A phenylalanine on a helix, with charged side chains nearby, marks the site on our target, a sugar phosphate isomerase/epimerase from Thermoprotei. The binder is a nanobody, and each chain is numbered sequentially rather than by antibody convention. Every structure and outcome here is a computed prediction, with nothing measured at the bench.

Target sequence: MRYAFTTLAYPDLKLPEVIERVKRFGFDAVELRVADDGIHLKPSYPIEKSVKEIIGDIKVSDLAGYARFSSPDDLEREKNIKLAETLILMAHDLGTSGVRVYAGQFKDSPEDAIKRVRNSLNGLAEFAEKNNVVLMIETHDEMAKLDFLLKLIKGLDERIGLVYDPANMIFSGEKHEDVFPKIYTRVKHVHIKDFVVKDGKRLFVRPGRGVVPIKEIVKDLIKVGYQGYISVEWEKMWNRDIEDADVVLPLYLEYLKRCEE

Starting nanobody: EVQLVESGGGLVQPGGSLRLSCAASGFSSIAFLTSWVRQAPGKGLEWVATILEVVGYTDYVDSVKGRFTISRDNAKKSLYLQMNSLRAEDTAVYYCAKLRFSPSDEFSRGQGTLVTVSS

Each design makes replacements in the reference, the best nanobody so far, and is compared with it.

Problem. In the binder's three loops, Ala31 (CDR1) touches target Lys145, Val54 (CDR2) meets target Gly173 and Lys175, and Leu99 (CDR3) rests on target Phe171 and Ser172. What does Ala31Asp + Val54Gln + Leu99Trp do to binding?

Solution. Nothing notable; predicted binding holds steady, and the reference stays. Asp31 forms a salt bridge with Lys145, Gln54 keeps only Gly173, and Trp99 spans target Phe171, Val197, Gly200 and Lys201. Gains and losses may cancel.

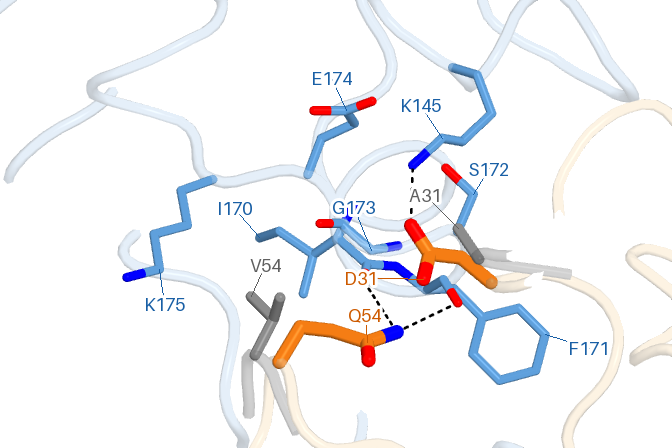
Val54Gln and Ala31Asp, old side chains gray and new ones orange, with target Lys145, Gly173 and Lys175 in blue. Dashes in these pictures mark polar contacts in a single prediction; only those that persist from model to model count as bonds in the text.

Problem. Binder Phe32 lies against target Glu142 and Lys145, Leu52 against target Phe171 and Val197, and Asp105 near the target's like-charged Asp141. Would Phe32Leu + Leu52Asp + Asp105Glu make this binder worse or better?

Solution. Far worse, by prediction. The nanobody cannot be placed reliably, so its contacts are unknown. Pressing a carboxylate against nonpolar Phe171 and Val197 is one plausible cost.

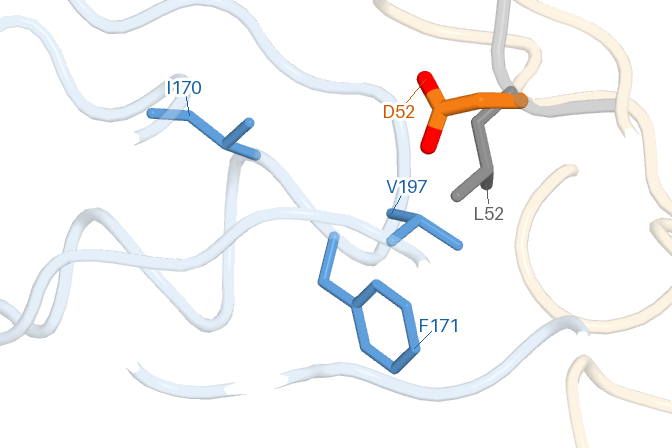
Leu52Asp laid onto the earlier pose, with target Ile170, Phe171 and Val197.

Problem. Ala31 still touches target Lys145 and Leu99 target Phe171 and Ser172, while Glu106 in CDR3 has no regular partner. Is binding worse or better with Ala31Gln + Leu99Trp + Glu106Met?

Solution. Predicted binding is worse, and the pose is too uncertain to explain why. Trp99 is tolerated in the first design, so we cannot simply blame its bulk.

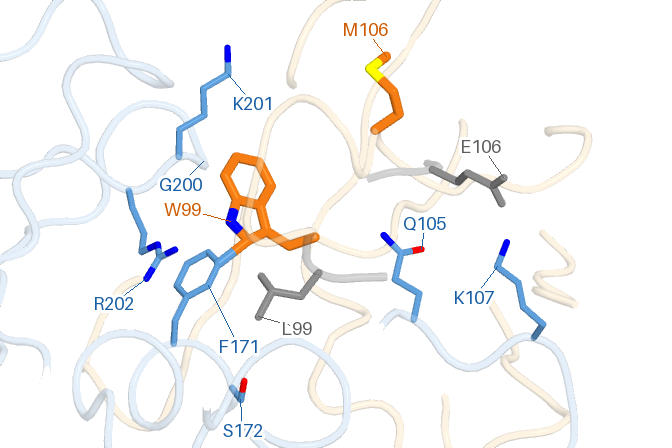
Leu99Trp and Glu106Met with target Gln105, Lys107, Phe171 and Ser172.

Problem. Take binder Leu99 alone, on target Phe171 and Ser172. Leu99Pro: keep or toss, binding-wise?

Solution. Keep; predicted binding improves, and this becomes the reference. Pro99 retains only Phe171. Binder Ser28 gains a hydrogen bond to target Asp147, while packing is lost between binder Ala31, Leu52 and Phe101 and target Lys145, Val197 and Ala144, respectively. Proline restricts the backbone, so it may hold CDR3 in a shape that suits the site.

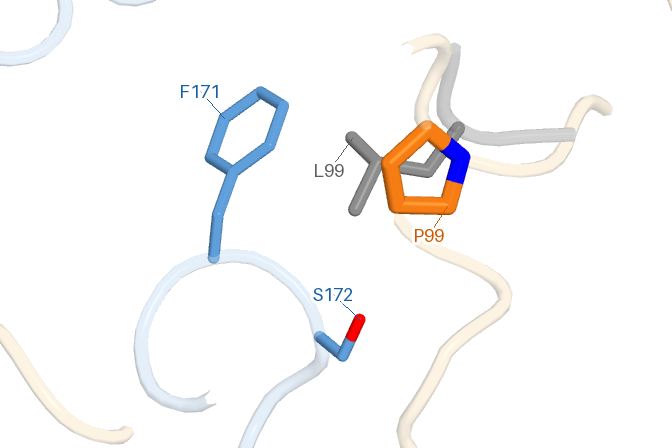
Leu99Pro with target Phe171 and Ser172.

Problem. Ser28 bonds to target Asp147, and Val54 touches target Gly173 and Lys175. Binder Glu106 now has a backbone hydrogen bond to target Gln105 and a salt bridge with target Lys107. What does Ser28Arg + Val54Leu + Glu106Gln do to binding?

Solution. It greatly weakens predicted binding, leaving no dependable pose. Glutamine lacks the charge for that salt bridge, and arginine may not fit where serine does, but the effects cannot be separated.

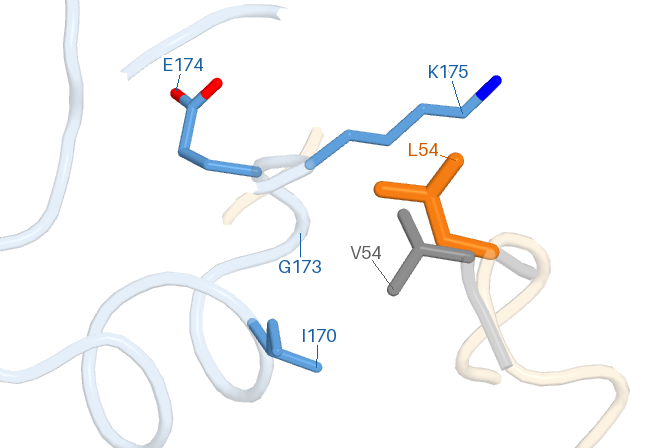
Val54Leu with target Ile170, Gly173, Glu174 and Lys175.

Problem. In CDR1, Phe32 leans on target Lys145. Hypothetically, would Phe32Gly make this binder worse or better?

Solution. Neither, in the prediction, so the reference stays. Gly32 only grazes target Phe171, Ser172 and Gly173, but neighbouring Leu33 gains a backbone-to-backbone hydrogen bond with Phe171 and nestles against it and target Val197. Binder Tyr57 loses its hydrogen bonds and Lys98 its salt bridge, which may offset the gain.

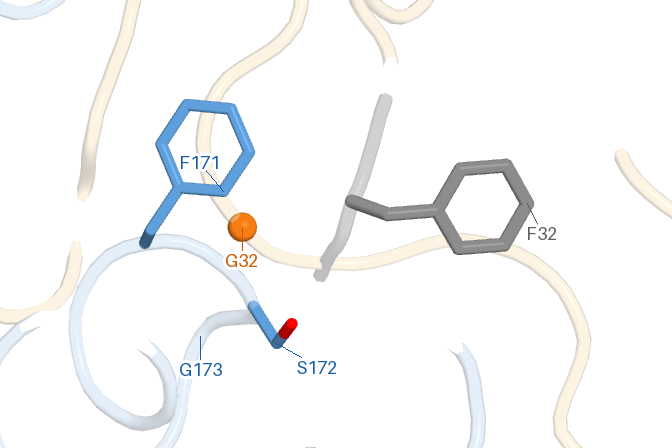
Phe32Gly, the old binder laid onto the new pose, with target Phe171, Ser172 and Gly173.

Problem. Ser29 brushes target Lys145 and Asp147, Ala31 skims target Ser172 and Gly173, and Pro103 in CDR3 rests on target Trp238. Is binding worse or better with Ser29Tyr + Ala31His + Pro103Leu?

Solution. Worse, as modelled. Tyr29 reaches target Glu142 and Phe148, His31 lightly meets Lys145 and Ser172, and Leu103 keeps Trp238. Binder Tyr57 loses its bond to target Asp199, and Glu106 its salt bridge, so the larger side chains may disturb the fit elsewhere.

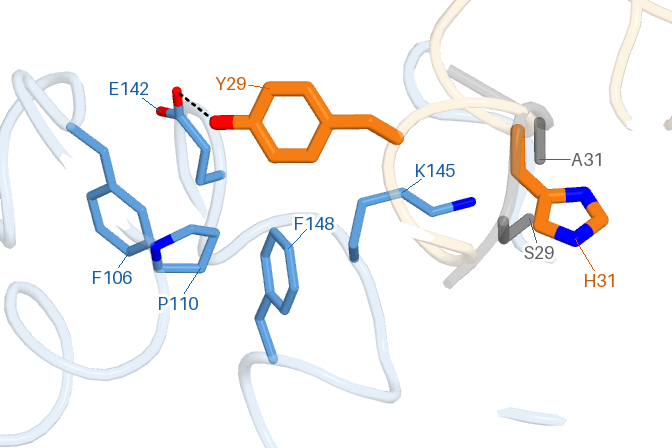
Ser29Tyr and Ala31His, the old binder laid onto the new pose, with target Glu142, Lys145 and Phe148.

Problem. Phe32 touches target Lys145. Tyr57 in CDR2 lies on target Val197 and hydrogen-bonds to the backbone of target Asp199 and Gly200. Phe101 in CDR3 sits among target His140, Asp141, Asn168, Phe171 and Arg202. Phe32Asp + Tyr57Phe + Phe101Tyr: keep or toss?

Solution. Toss; predicted binding worsens sharply, and no trustworthy placement emerges. Position 101 may lack room for a hydroxyl, though either other replacement could contribute.

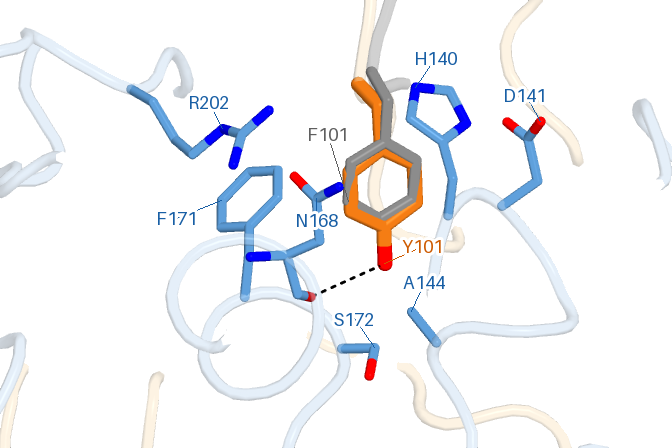
Phe101Tyr with target His140, Asp141, Asn168, Phe171 and Arg202.

Problem. Binder Tyr57 and Phe101 have those same partners, and Phe27 in CDR1 meets target Phe148. What does Phe27Leu + Tyr57Arg + Phe101Asp do to binding?

Solution. It severely weakens computed binding, and the pose is unresolved. Asp101 would trade a ring for a negative charge beside target Asp141, a likely penalty, although it is not tested alone.

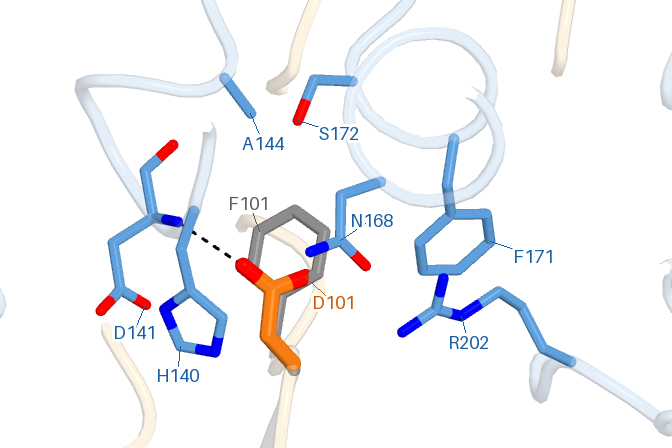
Phe101Asp with target His140, Asp141, Asn168, Phe171 and Arg202.

Problem. Thr50 in CDR2 touches target Gly200, Val54 meets target Gly173 and Lys175, and Lys98 in CDR3 forms a salt bridge with target Glu142. Would Thr50Ile + Val54Asn + Lys98His make this binder worse or better?

Solution. Worse, the prediction says. Ile50 contacts target Val197, and Asn54 hydrogen-bonds to the backbone of target Ile170 and Glu174. However, His98 hardly reaches Glu142, and binder Ser28 and Tyr57 lose their earlier bonds, though Tyr57 finds Val197's backbone. The new bonds apparently do not repay the losses.

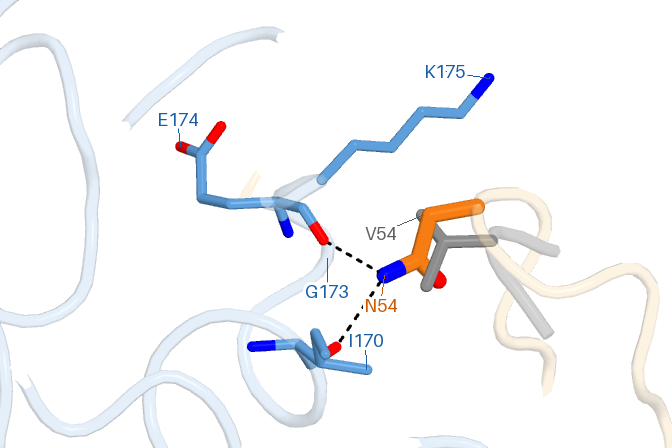
Val54Asn with target Ile170, Gly173, Glu174 and Lys175.

Problem. Thr50 touches target Gly200, Tyr57 engages target Val197, Asp199 and Gly200, and Glu106 holds target Gln105 and Lys107. Is binding worse or better with Thr50Asn + Tyr57Leu + Glu106Tyr?

Solution. Much worse, as computed. Asn50 keeps Gly200, Leu57 keeps Val197, Tyr106 keeps the backbone bond to Gln105, and binder Asp59 gains one to Asp199's backbone. Tyr57's hydrogen bonds and the Lys107 salt bridge disappear, but the contacts do not clearly explain so large a drop.

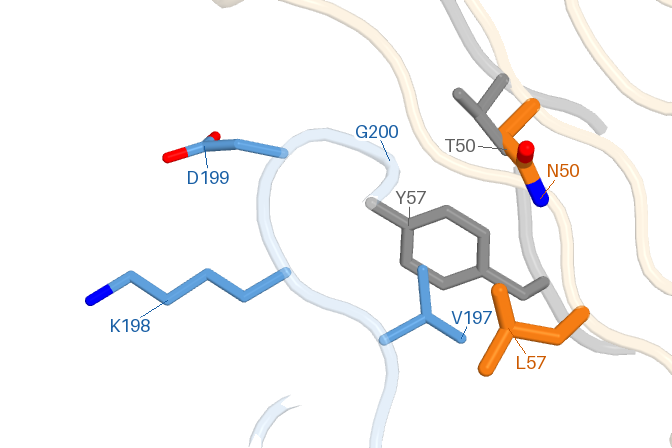
Tyr57Leu and Thr50Asn with target Val197, Lys198, Asp199 and Gly200.

Problem. Ser29 has only glancing contact with target Lys145 and Asp147, as has Ala31 with target Ser172 and Gly173. Ser102 in CDR3 has no lasting partner. Ser29Asp + Ala31Ser + Ser102Asn: keep or toss?

Solution. Keep; modelled binding improves, and all three enter the reference. Asp29 forms a salt bridge with Lys145, Ser31 hydrogen-bonds to the same lysine, and Asn102 brushes target Trp238. Satisfying the lysine plausibly outweighs Asp29's closeness to target Glu174 and CDR3's lost contacts with target Gln105 and Lys107.

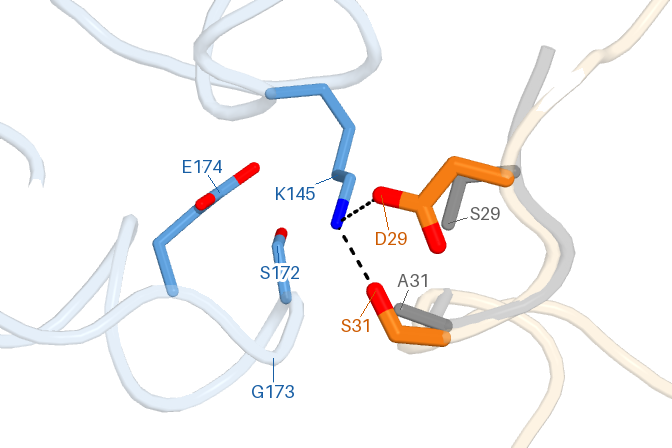
Ala31Ser and Ser29Asp with target Lys145, Ser172, Gly173 and Glu174.

Problem. Phe32 still leans on target Lys145, Tyr57 engages target Val197, Asp199 and Gly200, and Ser104 in CDR3 touches nothing consistently. What does Phe32Gly + Tyr57Val + Ser104Pro do to binding?

Solution. It strengthens predicted binding, giving a new reference with a shifted pose. Gly32 skims target Phe171 through Gly173, Val57 keeps only Val197, and Pro104 grazes target Lys201, Trp238 and Asn239. Binder Leu33 again gains packing and a backbone bond with Phe171. Binder Phe27 exchanges target Phe148 for Ser109, Lys98 loses its salt bridge, and Asp105 escapes target Asp141. Glycine may let the backbone approach, but alone it is neutral in an earlier reference, so the gain probably depends on other replacements.

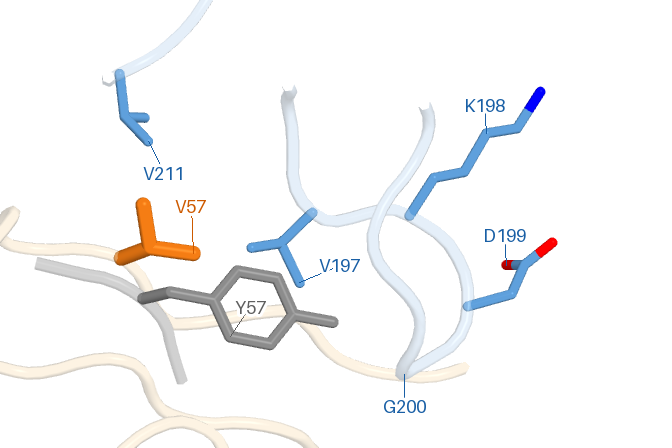
Tyr57Val with target Val197, Asp199, Gly200 and Val211.

Problem. Binder Ser31 hydrogen-bonds to target Lys145. Hypothetically, would Ser31Asp make this binder worse or better?

Solution. Neither better nor worse, by prediction, so Ser31 stays. Asp31 forms a salt bridge with Lys145, binder Pro104 settles against target Trp238, and binder Asp59 no longer sits close to target Asp199. With Asp29 already paired to the lysine, another acid may add little.

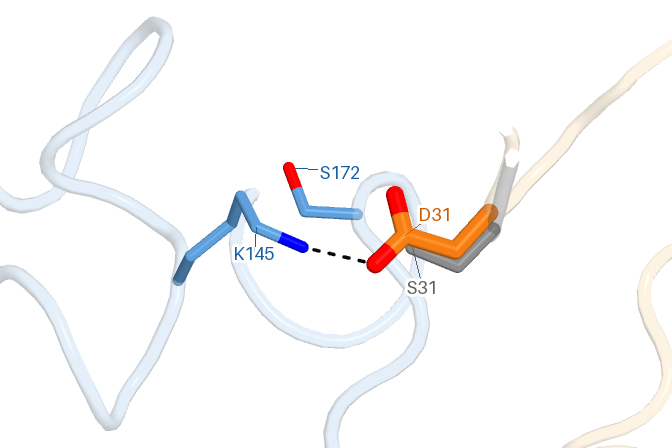
Ser31Asp with target Lys145 and Ser172.

The best design overall carries Ser29Asp + Ala31Ser + Phe32Gly + Tyr57Val + Leu99Pro + Ser102Asn + Ser104Pro. It is predicted to bind far better than the start, with a confidently modelled interface.

Final nanobody: EVQLVESGGGLVQPGGSLRLSCAASGFSDISGLTSWVRQAPGKGLEWVATILEVVGVTDYVDSVKGRFTISRDNAKKSLYLQMNSLRAEDTAVYYCAKPRFNPPDEFSRGQGTLVTVSS

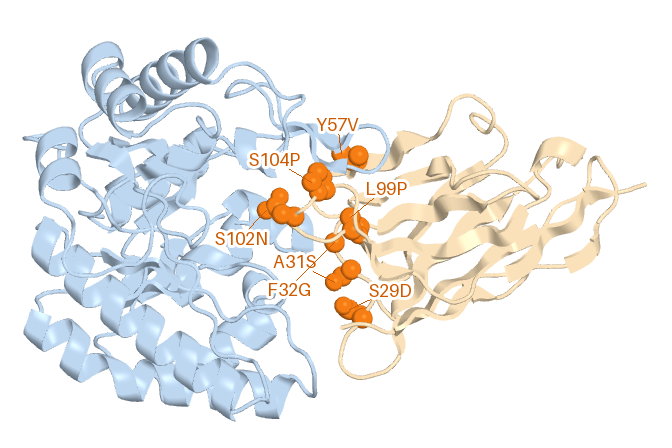
The final complex, target pale blue and binder pale orange, with side chains that differ from the start as orange spheres.

So what does this target want? The predictions favor surrounding its Phe171 with proline at binder position 99, phenylalanine at 101, and Leu33, whose backbone bond appears when position 32 is glycine. They favor an acid at 29 and a small hydrogen-bonding partner at 31 for target Lys145. In CDR2, they favor a largely nonpolar face, with Thr50, Leu52 and Val57 around target Val197 and Val54 against target Gly173 and Lys175.

They disfavor designs with an acid at binder position 52 or 101, tyrosine at 101, or bulky residues at 28 and 29, and every design that replaces Glu106 fares worse. Each of these warnings comes from combined replacements, so it points to a suspect without proving a cause.